Substitutions in a Minibinder Directed at a Bacteroidales HAD Family Phosphatase

The target is a HAD family phosphatase from Bacteroidales.

Target sequence: MESIKNIIFDLGGVVIDLDRSRAVKALSDLGITDAARLLGEYEQKGPFLKLETGEITTSQLFDTLMPMCRPGTSATDIRDAFEKFLVDLPAERLATIRELRERGFRVFVLSNTNPLMYNHWIEEKFRQEGATVNDYFDGIVVSFQERTCKPDLQIFLNLIKRYGLVPSQTIMLDDSEANCKAAMSVGLNARQIKKEGNDSFKSVCEYLLEKGPAK

Starting binder sequence: DDDDDDDRPLFVVINGQLRFRTANNEIEITKETEDGIYRVVLEADGREFRFRFDEEQFIEFLEIVVQYFQNPDDSLDDLLDRIEDRFGIDLD

Predicted structure:
Amino acid sequence: MESIKNIIFDLGGVVIDLDRSRAVKALSDLGITDAARLLGEYEQKGPFLKLETGEITTSQLFDTLMPMCRPGTSATDIRDAFEKFLVDLPAERLATIRELRERGFRVFVLSNTNPLMYNHWIEEKFRQEGATVNDYFDGIVVSFQERTCKPDLQIFLNLIKRYGLVPSQTIMLDDSEANCKAAMSVGLNARQIKKEGNDSFKSVCEYLLEKGPAK
Amino acid sequence: DDDDDDDRPLFVVINGQLRFRTANNEIEITKETEDGIYRVVLEADGREFRFRFDEEQFIEFLEIVVQYFQNPDDSLDDLLDRIEDRFGIDLD
Repeated sequence: MESIKNIIFDLGGVVIDLDRSRAVKALSDLGITDAARLLGEYEQKGPFLKLETGEITTSQLFDTLMPMCRPGTSATDIRDAFEKFLVDLPAERLATIRELRERGFRVFVLSNTNPLMYNHWIEEKFRQEGATVNDYFDGIVVSFQERTCKPDLQIFLNLIKRYGLVPSQTIMLDDSEANCKAAMSVGLNARQIKKEGNDSFKSVCEYLLEKGPAK
Repeated sequence: DDDDDDDRPLFVVINGQLRFRTANNEIEITKETEDGIYRVVLEADGREFRFRFDEEQFIEFLEIVVQYFQNPDDSLDDLLDRIEDRFGIDLD
């Protein structure tokens, strides 16, 4: 890992703990029996992908899913079931992000996400310290606003150009192998984050803090 | 399982190399980096093109390639013309 000035964080599986099986079960219990196929660990399909790329709105997602659900199912029920994907945003990770920035790193988000989760569960969790998601990062790039997703090259190029990143001095932390490979293909450094060991969020961030930002 | 990709490019990374697919051809881009210089090989339609870029030029090059795959009417010659124009080079 060379001289690093910029850190790009994925949210799900890196900053935010995920559990796909909870969402699949909750959506299936509502009558959306195809949920396991539509929601992957790293890739979404159908209406969930369209929401993630900004092709449809949250209201259009509900219009698509509601006919599949049991009678009496509300939009709130669908949101809550889908949000079961999101487990927690540990305060320790927020503290780590603040410390990296205080040490002089520039920190960014590059996330495949959707407006339903981003503007509700995710926003609330970033406020647990009285701040906002925008207070933690120097820049935020999300798939539904860019109308494209990782590992598509366009989203990486958008981030690099928008914030003037020097790829060789930038590292992406992402739990998806495909996304890490795509990042490296455009000249970024990348580290695949695991739940435990030397490739965990904690261990990688401690290493970056020990090395300090490139001058 | 959709065999009809709408002729949209399929981006794939294989062994650190970019591979794009069109209806007519597959483009492979290989890069090696040393001392801030990107040595880039573009392979397409049995032809090979070699470039030396700094980081900024490499990002510009990738923007051109991505735009090419976003426009299904463009030919390989259109791609090469854009590269020649942007970087002031002659690719034959």

All structures and changes in binding described here come from computation, and none has been measured.

1. The first variant changes the binder's Glu55 to Asp and Phe58 to Met, both in its first helix. Glu55 hydrogen-bonds to the side chain and backbone of target Ser168, while Phe58 rests against target Val186. The pair is predicted to impair binding severely, and the starting design remains the lead. No reliable complex emerges. The shorter Asp may not reach Ser168, and flexible Met may replace the ring poorly.

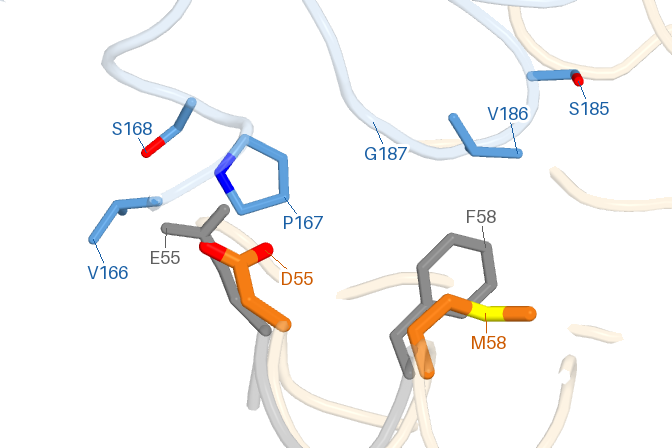
Glu55 to Asp and Phe58 to Met, overlaid on the starting pose near target Ser168 and Val186, with old side chains gray, new ones orange and target residues blue. The close-ups each come from a single predicted structure, whose polar contacts are dashed; a bond that most other predictions lack is treated as absent in the text.

2. In the same helix, Ile59 goes to Thr, Leu62 to Ile and Glu63 to Arg. Ile59 touches target Leu157, Ile160 and Pro167, Leu62 touches Leu157 and Val186, and Glu63 forms a salt bridge with Lys161. This variant ranks far worse and has no dependable pose. Plausibly, Thr and Ile fit the hydrophobic patch less well, while Arg brings a positive charge up to the target's lysine.

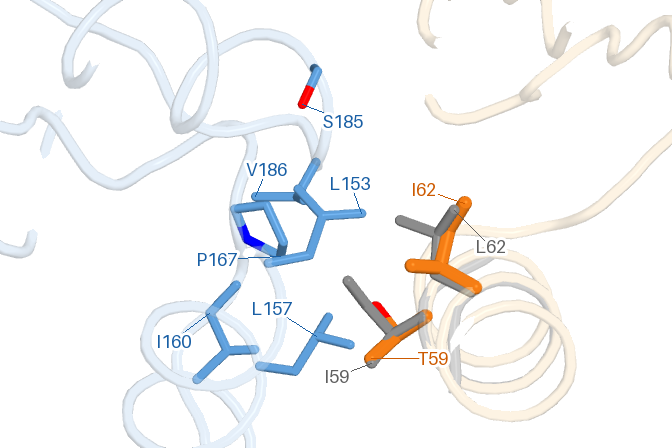
Ile59 to Thr and Leu62 to Ile, overlaid on the starting pose beside target Leu157, Ile160, Pro167 and Val186.

3. The binder's first two strands receive Phe11 to Ile and Leu18 to Ser. Phe11 lies against target Pro151, Leu153 and Ala182, and Leu18 against Leu153 and Ser185. Predicted binding is essentially unchanged, and the lead stays. Ile11 makes no lasting contact, Ser18 only grazes Ser185, and binder Val66 loses Leu153. The original packing here therefore seems to contribute little.

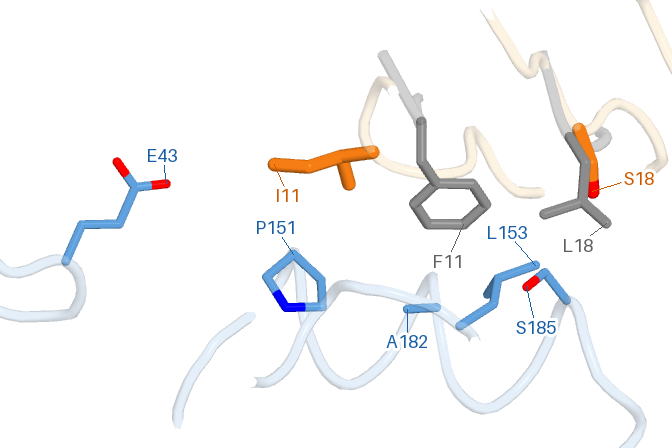
Phe11 to Ile and Leu18 to Ser, with target Pro151, Leu153, Ala182 and Ser185.

4. Next come Val13 to Met, Phe58 to Gln and Leu62 to Val. Val13, on the first strand, touches target Lys181, while the other two both contact Val186. The variant is predicted to bind worse. Met13 shifts to target Met184 and Ser185, Gln58 hydrogen-bonds to the Val186 backbone, and Val62 retains only Leu157. Binder Lys31 trades its backbone hydrogen bond from Met184 to Ser185. The new bond from Gln58 probably cannot repay the lost hydrophobic cover over Val186.

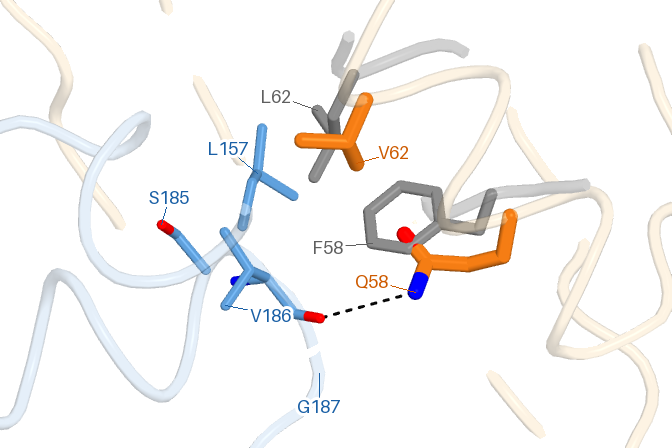
Leu62 to Val and Phe58 to Gln, with target Leu157, Ser185 and Val186.

5. Phe58 to Met is now paired with Glu63 to Ile, replacing the ring on target Val186 and the acid that meets Lys161. Predicted binding is sharply diminished, and the modelled placement is uncertain. Ile cannot form the salt bridge, but Met58 also appeared in variant 1, so either substitution could be responsible.

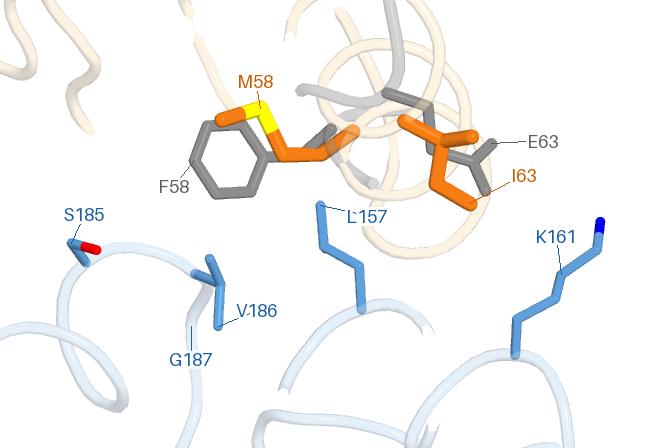
Glu63 to Ile and Phe58 to Met, with target Leu157, Lys161 and Val186.

6. This variant carries Leu18 to Gln and Lys31 to Met. Both original residues touch target Ser185, and Lys31, on the third strand, also hydrogen-bonds to the Met184 backbone. It ranks much worse, without a trustworthy complex. Met lacks the amine for that bond, and Gln puts an amide beside target Leu153, although the earlier tolerance of Ser18 argues against polarity alone as the cause.

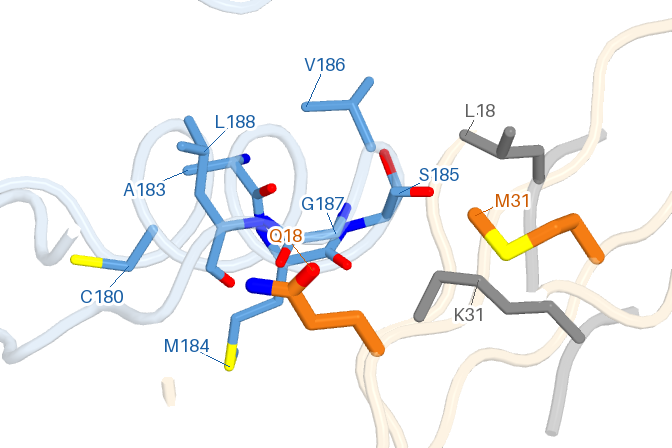
Leu18 to Gln and Lys31 to Met, overlaid on the starting pose near target Met184 and Ser185.

7. Phe11 to Tyr adds a hydroxyl to the ring beside target Pro151 and Leu153, and Glu55 to Arg reverses the charge of the residue bonded to Ser168. Together they are predicted to impair binding greatly. No pose is well supported. Arg cannot accept hydrogen bonds as a carboxylate does, which is a likely cost, though Tyr11 may add to it.

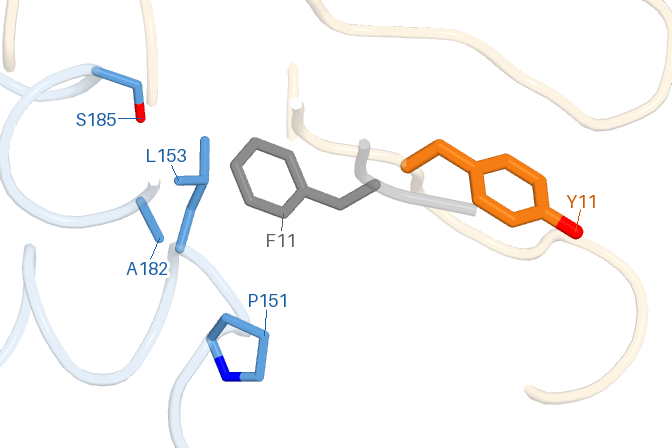
Phe11 to Tyr, overlaid on the starting pose beside target Pro151, Leu153 and Ala182.

8. The binder takes Phe58 to Tyr and Phe87 to Leu. Phe58 covers target Val186, whereas Phe87, in the second helix, has no consistent target contact. The variant is predicted to improve binding and becomes the current lead, carrying both substitutions forward. Tyr58 keeps the Val186 packing and adds a hydrogen bond to the Ser185 backbone, although binder Gln70 loses its bond to Gln154. A ring with an added polar anchor is the likelier explanation, but an indirect effect of Leu87, still out of contact, cannot be excluded.

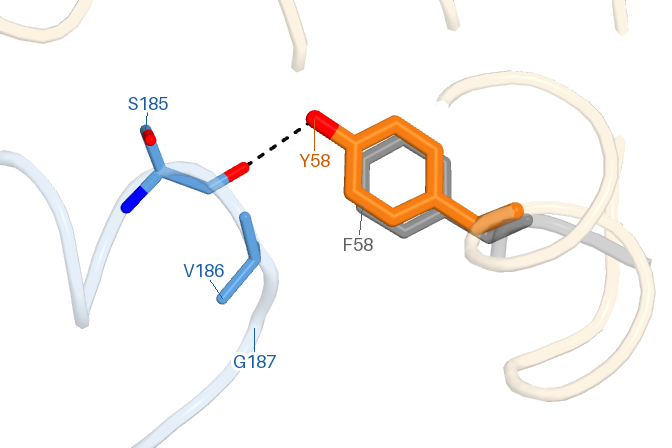
Phe58 to Tyr, with target Ser185, Val186 and Gly187.

9. The new lead receives Val13 to Ile, Tyr38 to Val and Gln70 to Lys. Val13 touches target Lys181, Tyr38 on the fourth strand touches Gly187, and Gln70 only brushes Gln154. The combination is predicted to boost binding, and all three pass into the current lead. Ile13 reaches Ala182 as well as Lys181, Val38 loses target contact, and Lys70 remains marginal. Binder Gln67 gains a hydrogen bond to Gln154. That bond and the extra carbon of Ile may both help, though their effects are not separated.

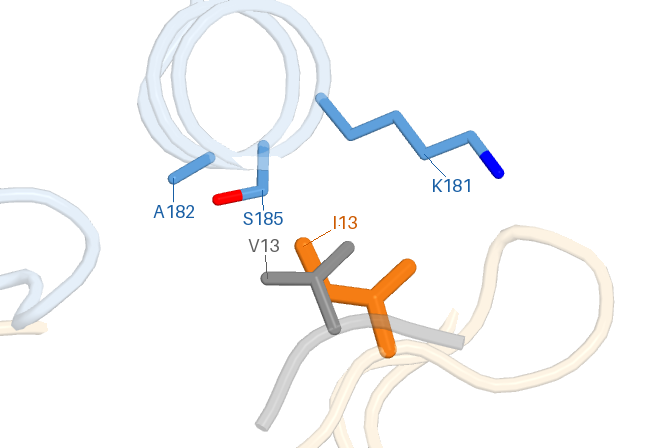
Val13 to Ile, with target Lys181, Ala182 and Ser185.

10. Here the substitutions are Phe11 to Tyr, Tyr58 to Phe and Ile59 to Arg. In the lead, Phe11 touches target residues Pro151 to Leu153, Tyr58 bonds to Ser185, and Ile59 contacts Leu157, Ile160, Lys161 and Pro167. The variant is predicted to bind far worse. Tyr11 gains a hydrogen bond to the Pro151 backbone, but Phe58 gives up the one to Ser185. Arg59 loses Pro167 and sits close to Lys161, whose salt bridge with binder Glu60 disappears. Charge repulsion probably contributes to the decline.

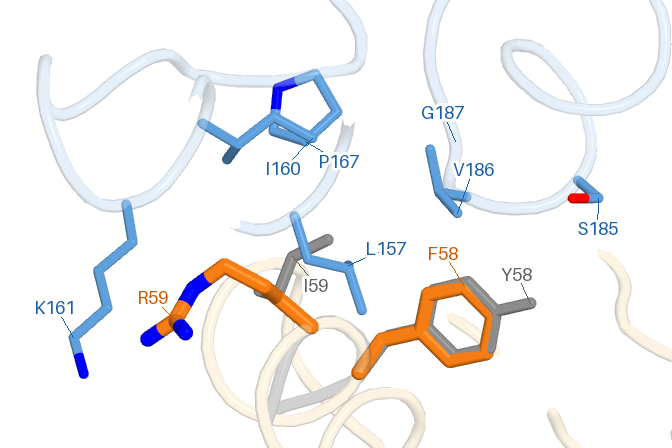
Ile59 to Arg and Tyr58 to Phe, with target Leu157, Ile160, Lys161, Pro167 and Ser185.

11. Leu18 to Ile alters the residue on target Leu153 and Ser185, while Ala23 to Gly and Ser75 to Thr change binder loop residues with no stable target contact. The ranking is about level, and the lead is retained. Ile18 keeps both partners, suggesting a conservative exchange. Binder Lys70 gains a salt bridge to target Asp152 and Val66 reaches Gln154, without evident benefit.

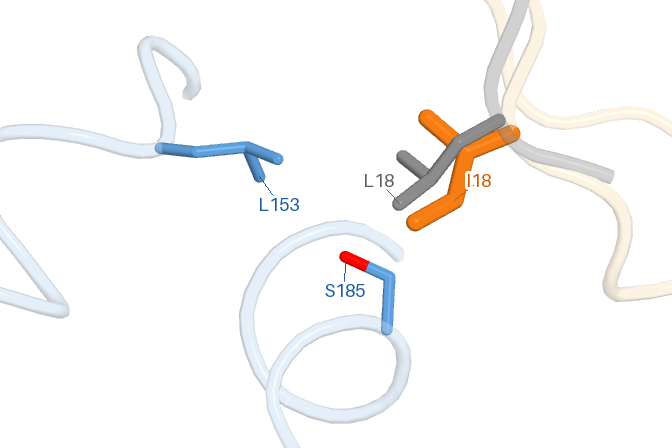
Leu18 to Ile, with target Leu153 and Ser185.

12. This variant combines Asp2 to Tyr, Glu55 to Ile and Lys70 to Phe. Asp2, near the binder's N-terminus, has no regular partner, Glu55 bonds to target Ser168 and touches Pro167, and Lys70 grazes Gln154. Binding is predicted to be heavily impaired. The pose is unreliable, but removing the carboxylate at Ser168 is the most plausible cause, since the other two residues had little contact to lose.

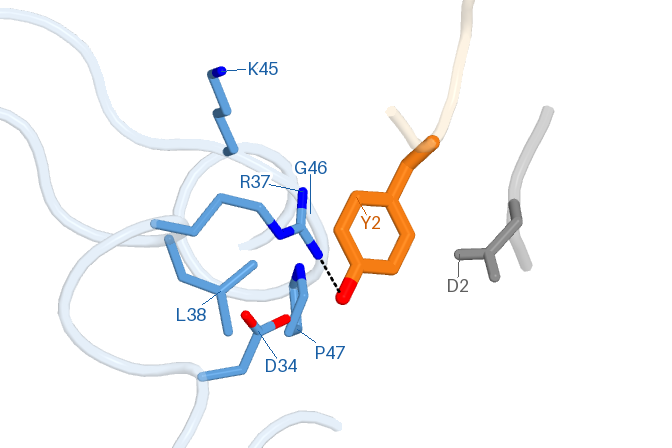
Asp2 to Tyr, with target Asp34, Arg37, Leu38 and Lys45.

13. The strands receive Phe11 to Thr, Leu18 to Ile and Lys31 to Tyr. The first two original residues share target Leu153, and Lys31 bonds to the Met184 backbone. No appreciable change in binding is predicted, so the lead stands. Thr11 leaves the interface, Ile18 keeps its contacts, and Tyr31 touches Ser185 without the hydrogen bond. Along the helix, binder Ile59 gains Val186 while Glu63 loses some packing. The Lys31 bond thus appears dispensable, leaving variant 6 poorly explained by contacts.

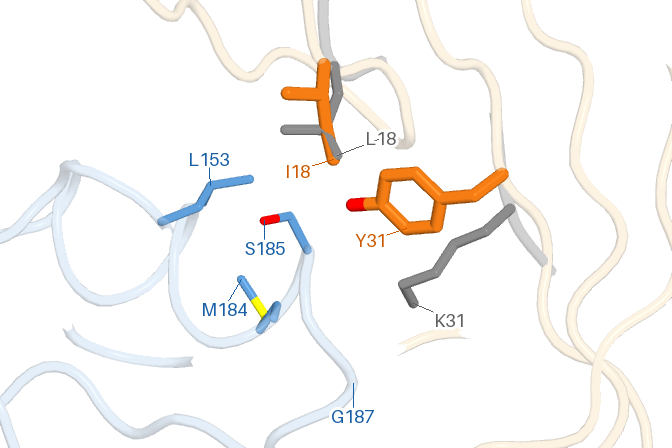
Leu18 to Ile and Lys31 to Tyr, with target Leu153, Met184 and Ser185.

14. Ile13 to Val is combined with Tyr58 to Leu and Glu60 to Gln. Ile13 touches target Lys181 and Ala182, Tyr58 engages Ser185 and Val186, and Glu60 pairs with Lys161. The result ranks far worse, with no credible placement. Val13 and Phe58 together supported a pose in earlier leads, so suspicion falls more on the loss of the ring at 58 or the charge at 60.

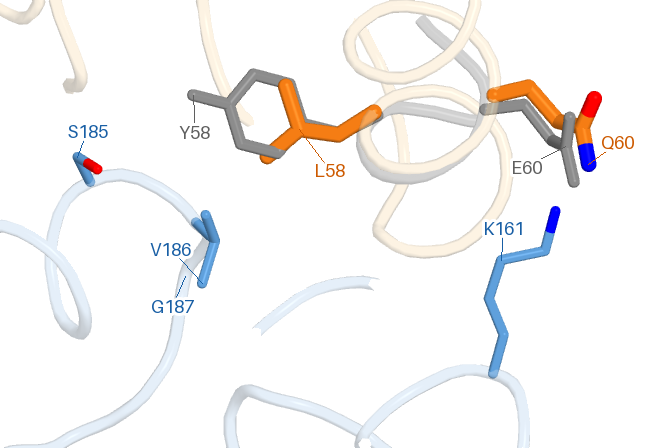
Tyr58 to Leu and Glu60 to Gln, overlaid on the lead's pose near target Lys161, Ser185 and Val186.

15. Two tyrosines enter through Phe11 to Tyr and Leu62 to Tyr. Phe11 lies by target Pro151, and Leu62 bridges Leu157 and Val186. The pair is predicted to diminish binding greatly, and the complex is poorly defined. Tyr62 may be too bulky and polar for its hydrophobic site. However, Tyr11 has also accompanied large declines in variants 7 and 10 and may share responsibility.

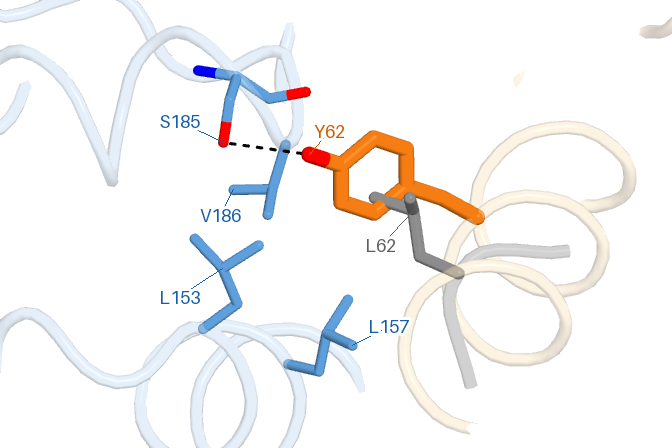
Leu62 to Tyr, with target Leu153, Leu157 and Val186.

16. Two acids are replaced, Glu55 to Leu and Glu63 to Lys. Glu55 bonds to target Ser168, while Glu63 in this lead hydrogen-bonds to Gln154 and lies against Leu157 and Lys161. The variant is predicted to bind much worse and yields no convincing pose. Leu cannot supply the Ser168 bonds, and Lys63 would probably be repelled by Lys161.

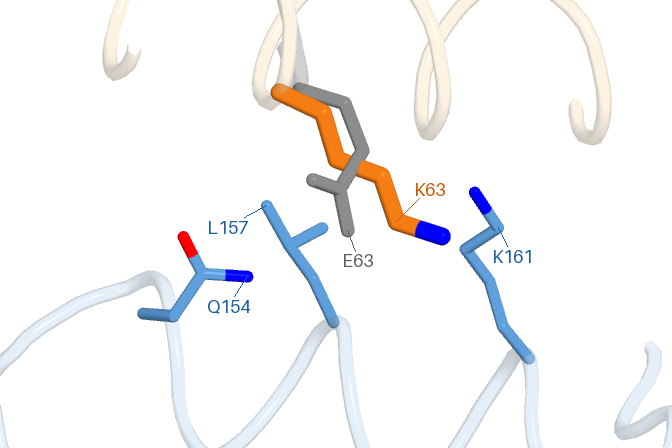
Glu63 to Lys, overlaid on the lead's pose beside target Gln154, Leu157 and Lys161.

17. The helix takes Glu55 to Asp, Ile59 to Leu and Glu63 to Arg, changing the residues that meet target Ser168, the Leu157 patch and Gln154, respectively. The variant ranks far below the lead. Asp55 scarcely reaches Ser168, Leu59 keeps only Ile160 and Pro167, and Arg63 lies against Leu157 and Lys161 without bonding to Gln154. The salt bridge from binder Glu60 and the hydrogen bond from Lys31 also vanish. Length and branching appear to matter here alongside charge.

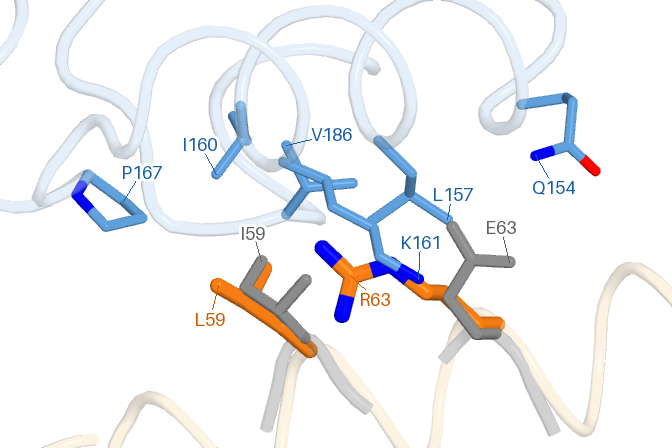
Ile59 to Leu and Glu63 to Arg, with target Gln154, Leu157, Ile160, Lys161 and Pro167.

18. This variant carries Glu60 to Arg, Leu62 to Val and Lys70 to Arg. Glu60 pairs with target Lys161, Leu62 spans Leu157 and Val186, and Lys70 brushes Gln154. The substitutions are predicted to impair binding, and the lead is kept. Arg70 gains a salt bridge to Asp152 and a hydrogen bond to Gln154, but binder Glu63 loses its own bond to Gln154. Arg60 has no lasting contact, and Val62 again misses Val186. These losses apparently outweigh the gains at the helix end.

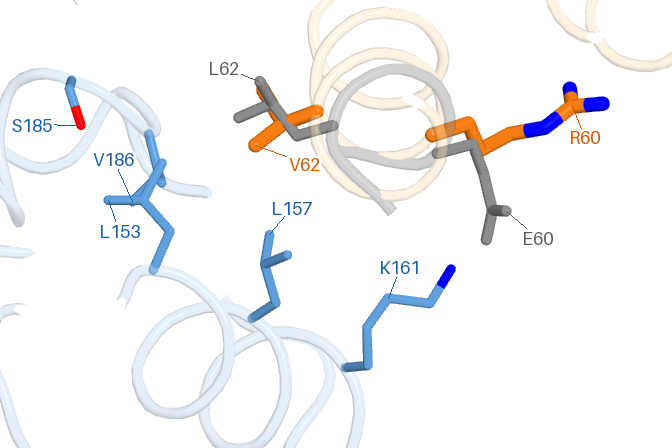
Leu62 to Val and Glu60 to Arg, with target Leu157, Lys161 and Val186.

The best design overall is variant 9, which carries Val13 to Ile, Tyr38 to Val, Phe58 to Tyr, Gln70 to Lys and Phe87 to Leu. It is predicted to bind far better than the starting design, with a confidently modelled interface.

Final binder sequence: DDDDDDDRPLFVIINGQLRFRTANNEIEITKETEDGIVRVVLEADGREFRFRFDEEQYIEFLEIVVQYFKNPDDSLDDLLDRIEDRLGIDLD

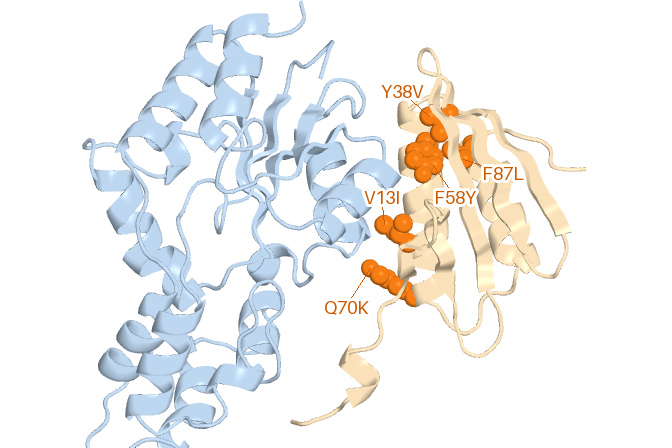
The final complex, with the target pale blue, the binder pale orange and side chains that differ from the start shown as orange spheres.

Because substitutions always came in groups, the preferences at single positions are inferences. The predictions favor an interface carried by the binder's first helix, with Ile59 and Leu62 fitted to the hydrophobic surface of target Leu157, Ile160, Pro167 and Val186. Position 58 favors an aromatic ring, preferably Tyr, which also bonds to the Ser185 backbone. Around this core, the favored polar residues are a full-length Glu55 at Ser168, Glu60 and Glu63 near Lys161, and Gln67 as a hydrogen-bond partner for Gln154.

On the strands, Ile13 fits against target Lys181 and Ala182. Positions 11, 18 and 31 are more permissive, although Tyr11, and Gln18 with Met31, occur only in variants that rank far worse. The predictions argue against shortening or replacing Glu55, removing the ring at 58, reshaping the side chains at 59 and 62, and placing positive charge at 59, 60 or 63 near the target's Lys161.